# Editing a minibinder against corrinoid adenosyltransferase

The target is corrinoid adenosyltransferase, and the binder is a 67-residue helical miniprotein.

Target sequence: MLELSGTGDDGTTGLLGGGRAAKDNPRIEAFGTVDEASSALGLARALTKHARVSSICEELQRGLYAVGAELGTNPEAGKTFVTTGKAEVERLEHLIGELEGEVKMPDGFILPGTTPASGALDLARAITRRAERRCVTLERGGGLPNADIRRWLNRLSLLIFVLGRYEEGLAGRRAQPAKESRAQRSR

Starting design: MSRRERRIRLGRYFARRLIGPDSPLYRRMREEAVRDVRERGDDSEEEAEFELAEFLIELERIIHFEL

Predicted structure:
């Protein structure tokens, strides 16, 4: 349903349950970053040739859609949906555990871009980490009582990292180290 | 077909494509909608389904046209 209404030209956007917010409001920043992360996973899903990677990306995009729905809800709305709880966090932990058993994890920091799909996954990881930072900002301001969203995003970034290494293994490739020496800098 | 029936169909379409049919998340959202309707004194499955459909339609509108 395409509209050319000019809605939002005043620098505001609608909230679920009614009302509007400035587009640079911390809630909208978090919501928009989650939307961006989903798009990056969508790119990875389109690039991968492997059904398991494609299927996991799709599941994660649906989880991000659900997080976005909760983030985009007016906190004063009379009705809200809790979309993200312990079960959703535990699902990601399960997937991480499955993939870790099938992947040789790198010793240190890696250079993204080894394959098209793993490059897109590494981009999605970075965007997910930004989404988490935006949720921390919202939590500190009292605007996000559901801490499982932050926990879910924290697990998501790790899962996407592991999925990138899994994708590379299926393609017969290995990620390049960011540094020549063995040094535990970041992960 | 009434406008209300068209909105329910559109909401089901979004649920199927974006959340996934039969997913635990979709079932939980439906259960929440049913609970909300019952708390208002209404136990109609159609009203719960309409409420969820309107939520998903509005979410899609915000994502595609405003966010």
């Amino acid at each position: 349903m395409l509209e050319l209404s000019g809605t939002g030209d005043d620098g505001t956007t609608g909230l679920l349950g009614g009302g509007r917010a400035a587009k640079d409001n911390p809630r909208i920043e978090a919501f928009g970053t989650v939307d961006e992360a989903s798009s990056a996973l969508g790119l990875a899903r389109a690039l991968t040739k492997h059904a398991r990677v494609s299927s996991i990306c799709e599941e994660l995009q649906r989880g991000l859609y659900a997080v976005g729905a909760e983030l985009g809800t007016n906190p004063e709305a009379g009705k809200t949906f809790v979309t993200t709880g312990k079960a959703e966090v535990e699902r990601l932990e399960h997937l991480i555990g499955e993939l870790e058993g099938e992947v040789k994890m790198p010793d240190g920091f890696i250079l993204p871009g080894t394959t098209p799909a793993s490059g897109a996954l590494d981009l999605a990881r970075a965007i997910t980490r930004r989404a988490e930072r935006r949720c921390v900002t919202l939590e500190r301001g009292g605007g996000l009582p559901n801490a499982d969203i932050r926990r879910w995003l924290n697990r998501l970034s790790l899962l996407i990292f592991v999925l990138g290494r899994y994708e590379e293994g299926l393609a017969g490739r290995r990620a390049q180290p960011a540094k020549e020496s063995r040094a535990q800098r970041s992960r | 077909m009434s406008r209300r029936e068209r909105r329910i169909r559109l909401g089901r379409y979004f649920a199927r494509r974006l959340i996934g049919p039969d997913s635990p998340l979709y079932r939980r959202m439906r259960e929440e909608a049913v609970r909300d309707v019952r708390e208002r004194g209404d136990d109609s499955e159609e009203e719960a389904e309409f409420e969820l459909a309107e939520f998903l339609i509005e979410l899609e509108r915000i994502i595609h046209f405003e966010l």

All structures and binding outcomes here come from computation, and none has been measured.

The binder meets the target with three helices. Helix 1 rests Leu18 and Ile19 on the target's Tyr65. Helix 2 runs past the target loop bearing Lys79, Phe81 and Thr83. Helix 3 lays Phe55, Leu59, Ile62 and Ile63 across a hydrophobic surface that includes the target's Leu16, Phe31, Tyr65 and Ala69, and its Glu66 reaches the target's Gly14 and Arg20.

Each mutant is built on and compared with the reference, meaning the best design so far. The starting design is the first reference.

## R16M/F55L/E66A

The binder's Arg16 only grazes the target's Arg62, while Phe55 packs against the target's Leu16, Ala69 and Phe81. Glu66 forms a salt bridge with the target's Arg20 and hydrogen bonds with Gly14 and Lys23.

The calculation strongly disfavors this mutant, and the reference stays. No reliable pose emerges, so there are no new contacts to read. Alanine cannot make the salt bridge, which makes E66A a suspect, but the three edits cannot be separated here.

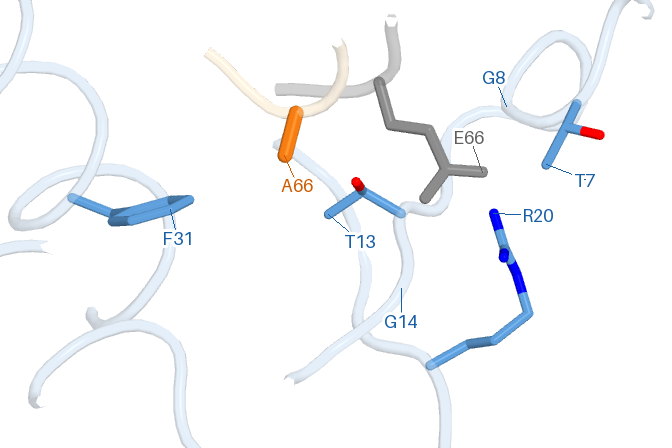
E66A near the target's Thr7, Thr13, Gly14 and Arg20, with the old side chain in gray, the new one in orange and target residues in blue. Throughout, dashed lines are the polar contacts of just the one model drawn; the description keeps to bonds found in a majority of the models.

## M29F

Met29, in binder helix 2, packs against the target's Phe81. The edit exchanges a flexible hydrophobic chain for an aromatic ring.

M29F is expected to help binding, and the mutant becomes the reference. Phe29 keeps the Phe81 contact and also reaches the target's Ala66 and Thr83. The broader ring probably fills the space between the target's helix and loop more completely, even though the binder's Arg28 gives up a hydrogen bond to the Thr83 backbone.

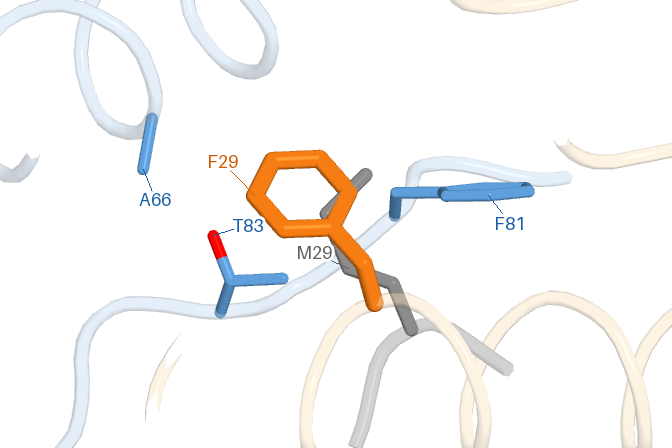
M29F with the target's Ala66, Phe81 and Thr83.

## E32Q

Glu32, about a turn further along helix 2, touches the target's Phe81 and Val82 and hydrogen bonds to the Val82 backbone. Glutamine has the same length but no charge.

The calculation finds little to choose between them, so Glu32 stays. Gln32 still lies against Phe81 but loses Val82. Apparently neither the charge nor that particular hydrogen bond is essential.

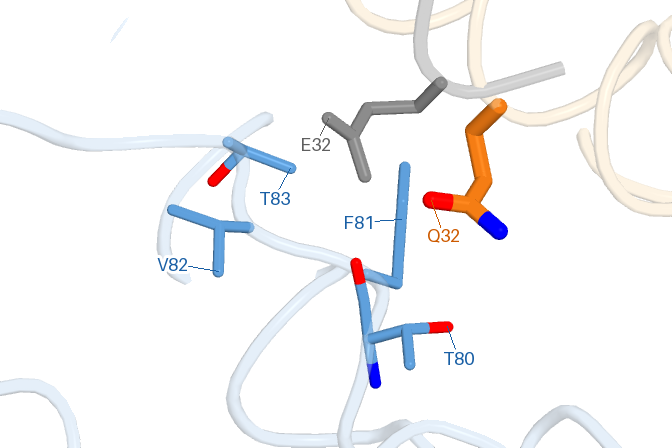
E32Q beside target residues Thr80 to Thr83.

## E32D

Aspartate keeps the charge of the binder's Glu32 but shortens the side chain that reaches the target's Phe81 and Val82.

This edit is expected to hurt and is dropped. Asp32 touches only Phe81, just as glutamine did, so its own contacts do not explain the difference. Shorter reach may matter, as may aspartate's poorer fit to a helix.

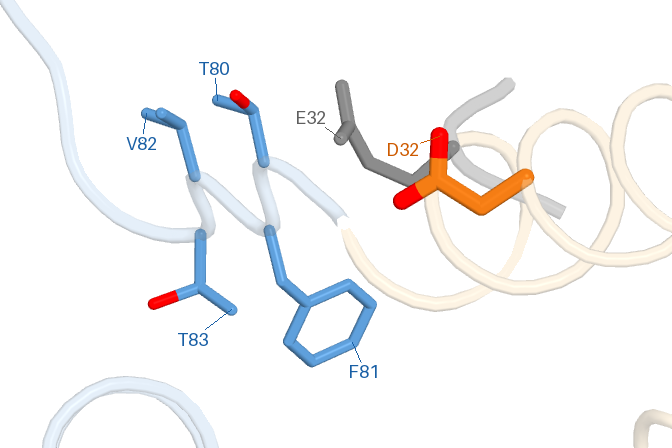
E32D beside target residues Thr80 to Thr83.

## R3E/L18Q/I19M

All three edits fall in binder helix 1. Arg3 has no lasting contact with the target, whereas Leu18 and Ile19 both pack against the target's Tyr65.

The combination is favored by the calculation and becomes the reference, carrying M29F with it. Glu3 remains off the interface. Gln18 and Met19 both keep the Tyr65 contact, and the Met19 backbone gains a hydrogen bond to the target's Arg62. Unbranched methionine may settle against the ring more easily than isoleucine, but no single edit can be credited.

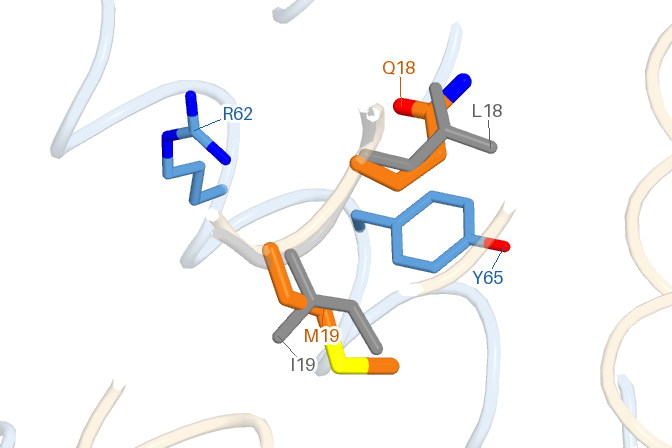
L18Q and I19M with the target's Arg62 and Tyr65.

## L52Q

In the reference, Leu52 of binder helix 3 packs against the target's Phe81. Glutamine makes this position polar.

The calculation disfavors the change, and Leu52 is kept. Gln52 has no stable contact with the target, and the binder's Phe29 loses touch with Ala66 and Thr83. Leucine probably supports a hydrophobic cluster around Phe81 that an amide suits less well.

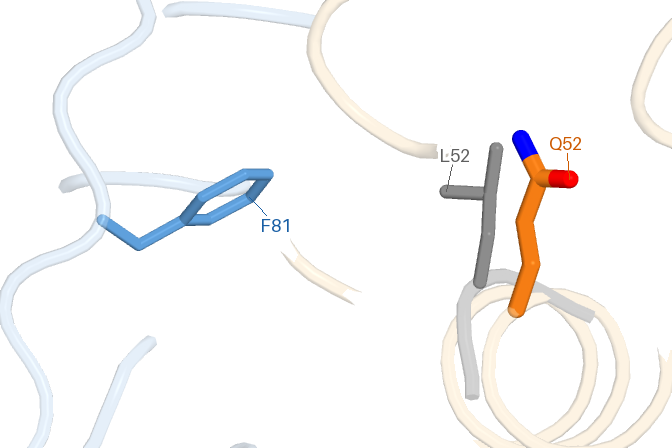
L52Q with the target's Phe81.

## R35Y/E60L/E66A

The binder's Arg35 brushes the target's Thr80, and Glu60 both packs against and hydrogen bonds to the target's Tyr65. Glu66 holds the target's Arg20 and the Gly14 backbone.

Together these edits are expected to hurt badly, and none is kept. The mutant has no dependable modelled pose. Removing two hydrogen-bonding carboxylates is a plausible cause. E66A has now appeared in two strongly disfavored mutants, though never alone.

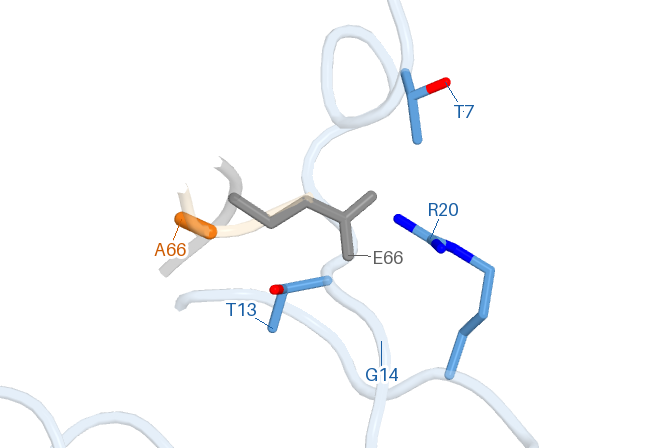
E66A with the target's Thr7, Thr13, Gly14 and Arg20.

## L56H

Leu56, in binder helix 3, makes only glancing contact with the target's Tyr65. Histidine brings a polar ring to that spot.

The mutant is heavily disfavored by the calculation, leaving the reference unchanged. His56 packs against Tyr65 and hydrogen bonds to it, but the binder's Glu60 loses its own bond to that tyrosine. Histidine may displace a better partner while putting polar atoms where leucine fitted well. A new hydrogen bond need not be a net gain.

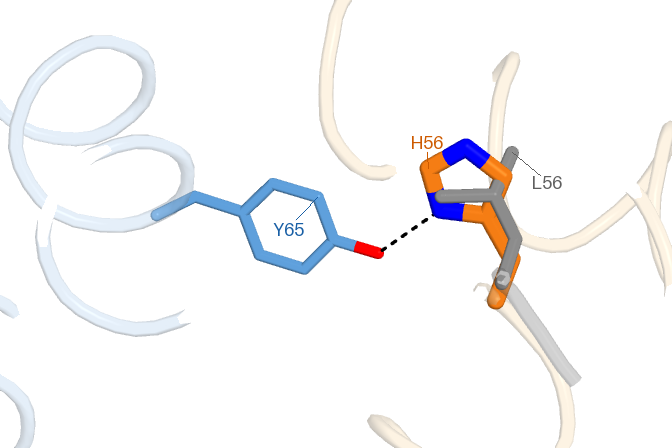
L56H with the target's Tyr65.

## G20P/F29G/I63V

Gly20, in the binder loop after helix 1, lightly touches the target's Arg62. Phe29 contacts the target's Ala66, Ala69, Phe81 and Thr83, and Ile63 packs against its Phe31 and Tyr65.

The calculation weighs strongly against this set, which yields no trustworthy pose and is discarded. Glycine removes the ring at position 29, valine shortens a hydrophobic contact, and proline constrains the loop. Any of these could contribute.

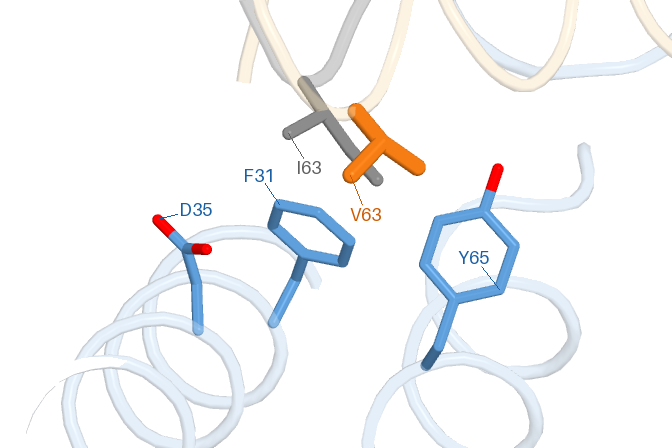
I63V with the target's Phe31, Asp35 and Tyr65.

## F55L

The binder's Phe55 lies against the target's Leu16, Ala69 and Phe81. Its replacement by leucine is now tried alone.

F55L is expected to help, and this mutant takes over as the reference. Leu55 itself only skims the target's Leu16 and Lys79, but contacts shift elsewhere. The binder's Arg16 gains a backbone hydrogen bond to Arg62, Pro24 reaches Thr83 and Leu25 reaches Tyr65, while a few other contacts lapse.

With a ring already at position 29, a smaller residue at 55 may let the binder seat more comfortably. The same edit was in the strongly disfavored first mutant, so a group's result need not apply to each member.

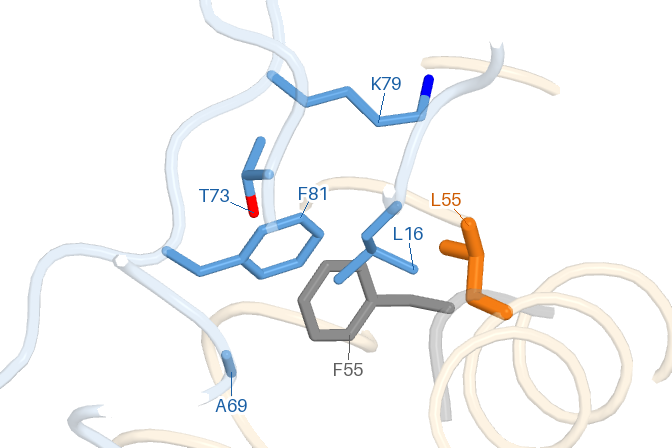
F55L with the target's Leu16, Ala69, Thr73, Lys79 and Phe81.

## L59F

Leu59, in binder helix 3, packs against the target's Tyr65 and Ala69. Phenylalanine adds hydrophobic bulk.

Predicted binding is essentially unchanged, and Leu59 remains. Phe59 keeps both contacts and adds the target's Leu16, Phe31 and Gly68. The site seems to have room for a ring, but the wider contact brings no computed advantage.

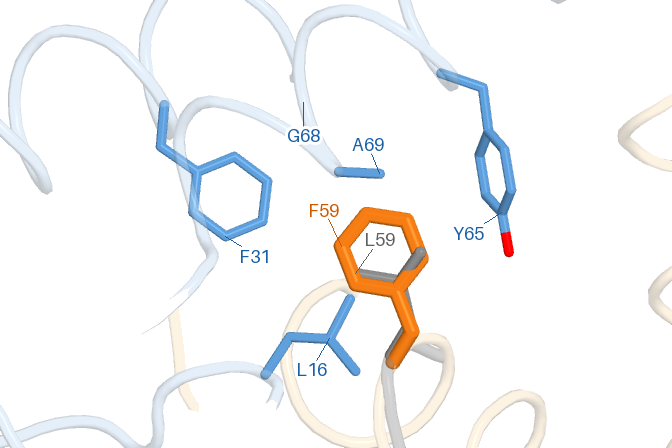
L59F with the target's Leu16, Phe31, Tyr65, Gly68 and Ala69.

## E32Y

In the current reference, the binder's Glu32 rests against the target's Lys79 and Phe81 and hydrogen bonds to the Thr80 backbone.

Tyrosine here is disfavored by the calculation and is not adopted. It packs against all three residues but loses the hydrogen bond, and the binder's Arg28 also loses one to Thr80. The ring may disturb the polar contacts along this loop. Taken with glutamine and aspartate, this suggests a preference for a flexible polar side chain of glutamate's length.

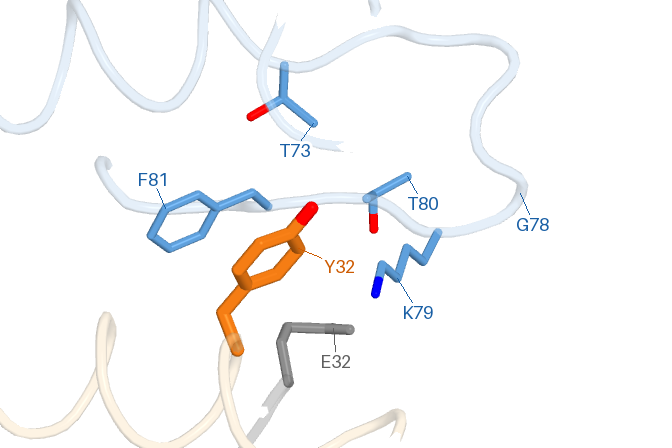
E32Y with the target's Thr73 and Gly78 to Phe81.

## E66G

The binder's Glu66 touches the target's Thr7, pairs with Arg20, and hydrogen bonds to Gly14 and, through its own backbone, to Lys23. Glycine removes the side chain entirely.

A large loss in binding is expected, so Glu66 stays. Gly66 makes only a backbone hydrogen bond to the target's Thr13. The carboxylate probably anchors this end of helix 3, and glycine may also loosen the helix. This single edit strengthens the suspicion that E66A contributed to the two earlier losses.

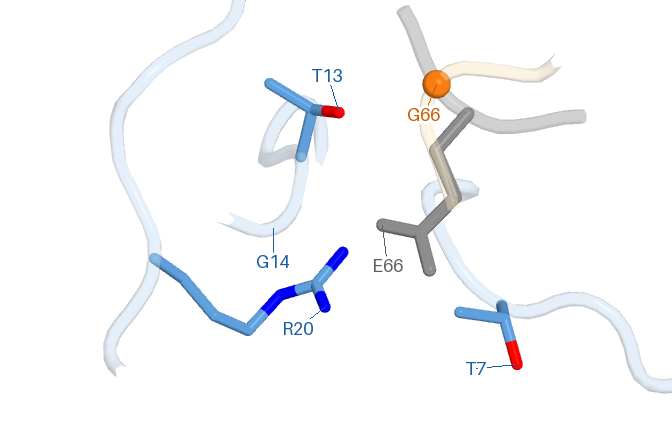
E66G with the target's Thr7, Thr13, Gly14 and Arg20.

## R16E

Arg16, in binder helix 1, hydrogen bonds through its backbone to the target's Arg62. The edit reverses its charge.

The calculation is largely indifferent, and the reference keeps Arg16. Glu16 makes only faint contact with Arg62 and forms no salt bridge. The side chain at this position seems to contribute little.

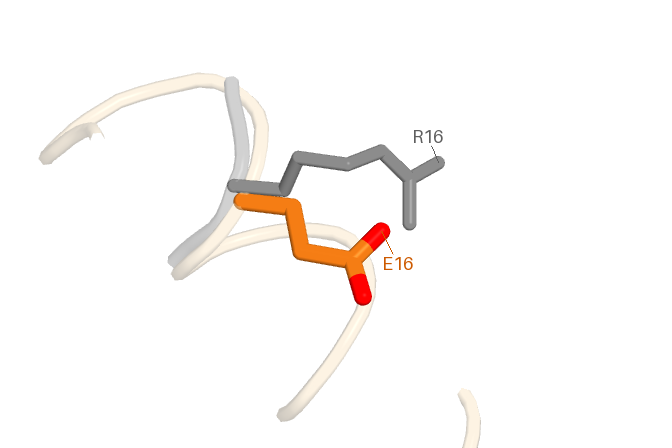
Close-up of the binder's R16E edit.

## R28Y

Arg28, in binder helix 2, hydrogen bonds to both the backbone and side chain of the target's Thr80 and packs against Thr83.

R28Y is expected to hurt considerably and is set aside. Tyr28 keeps a bond to the Thr80 backbone and touches Phe81, but loses the other Thr80 bond and the Thr83 contact. The binder's Arg16, Pro24 and Leu25 lose contacts too. Arginine's long chain and multiple hydrogen-bond donors probably suit this loop better than a rigid ring.

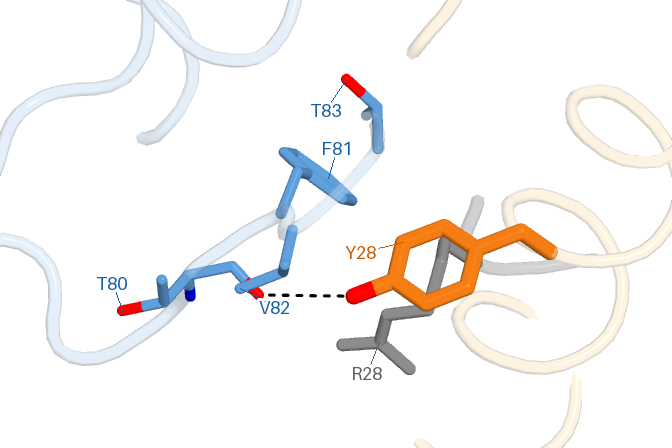
R28Y beside target residues Thr80 to Thr83.

## M19Q

The binder's Met19 packs against the target's Tyr65. Glutamine is similar in size but polar.

The calculation strongly disfavors the swap, and Met19 is retained. Gln19 still touches Tyr65, so the contacts do not account for the drop. One possibility is that the amide sheds water here without finding a hydrogen-bond partner.

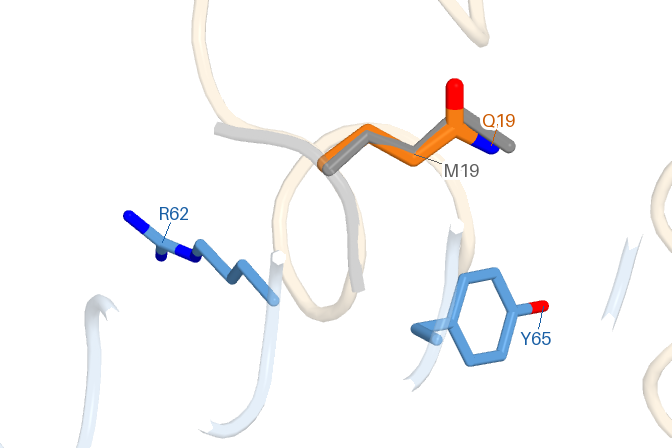
M19Q with the target's Arg62 and Tyr65.

## What the predictions favor against this target

The best design carries R3E/L18Q/I19M/M29F/F55L. It is expected to bind far better than the starting design, and its interface is modelled with confidence.

Final design: MSERERRIRLGRYFARRQMGPDSPLYRRFREEAVRDVRERGDDSEEEAEFELAELLIELERIIHFEL

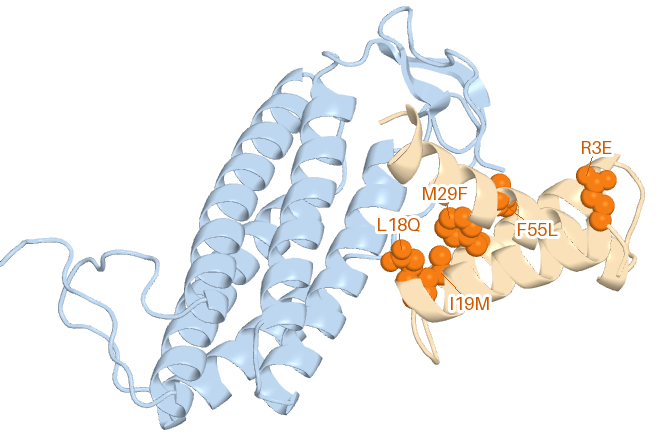
The final complex, with the target in pale blue, the binder in pale orange and side chains that differ from the start as orange spheres.

The predictions favor hydrophobic cover of the target's Leu16, Phe31, Tyr65, Ala69 and Phe81. On the binder, that means an aromatic ring at 29, methionine rather than glutamine at 19, and leucine at 52 and 56. With Phe29 present, leucine is preferred to phenylalanine at 55, while 59 accepts either. Ile62 and Ile63 pack against the target's Phe31, though neither was edited alone.

Around this patch, the predictions favor polar side chains with enough reach. The binder's Glu66 pairs with the target's Arg20 and Gly14, and Arg28 holds the loop at Thr80, with glutamate or glutamine beside it at 32. Glu60 bonds to the target's Tyr65, although its importance is only inferred.

The changes to avoid are removing the Glu66 side chain, making binder positions 19, 52 or 56 polar, shortening 32, and placing tyrosine at 28 or 32. An added contact is most promising when it leaves these interactions intact.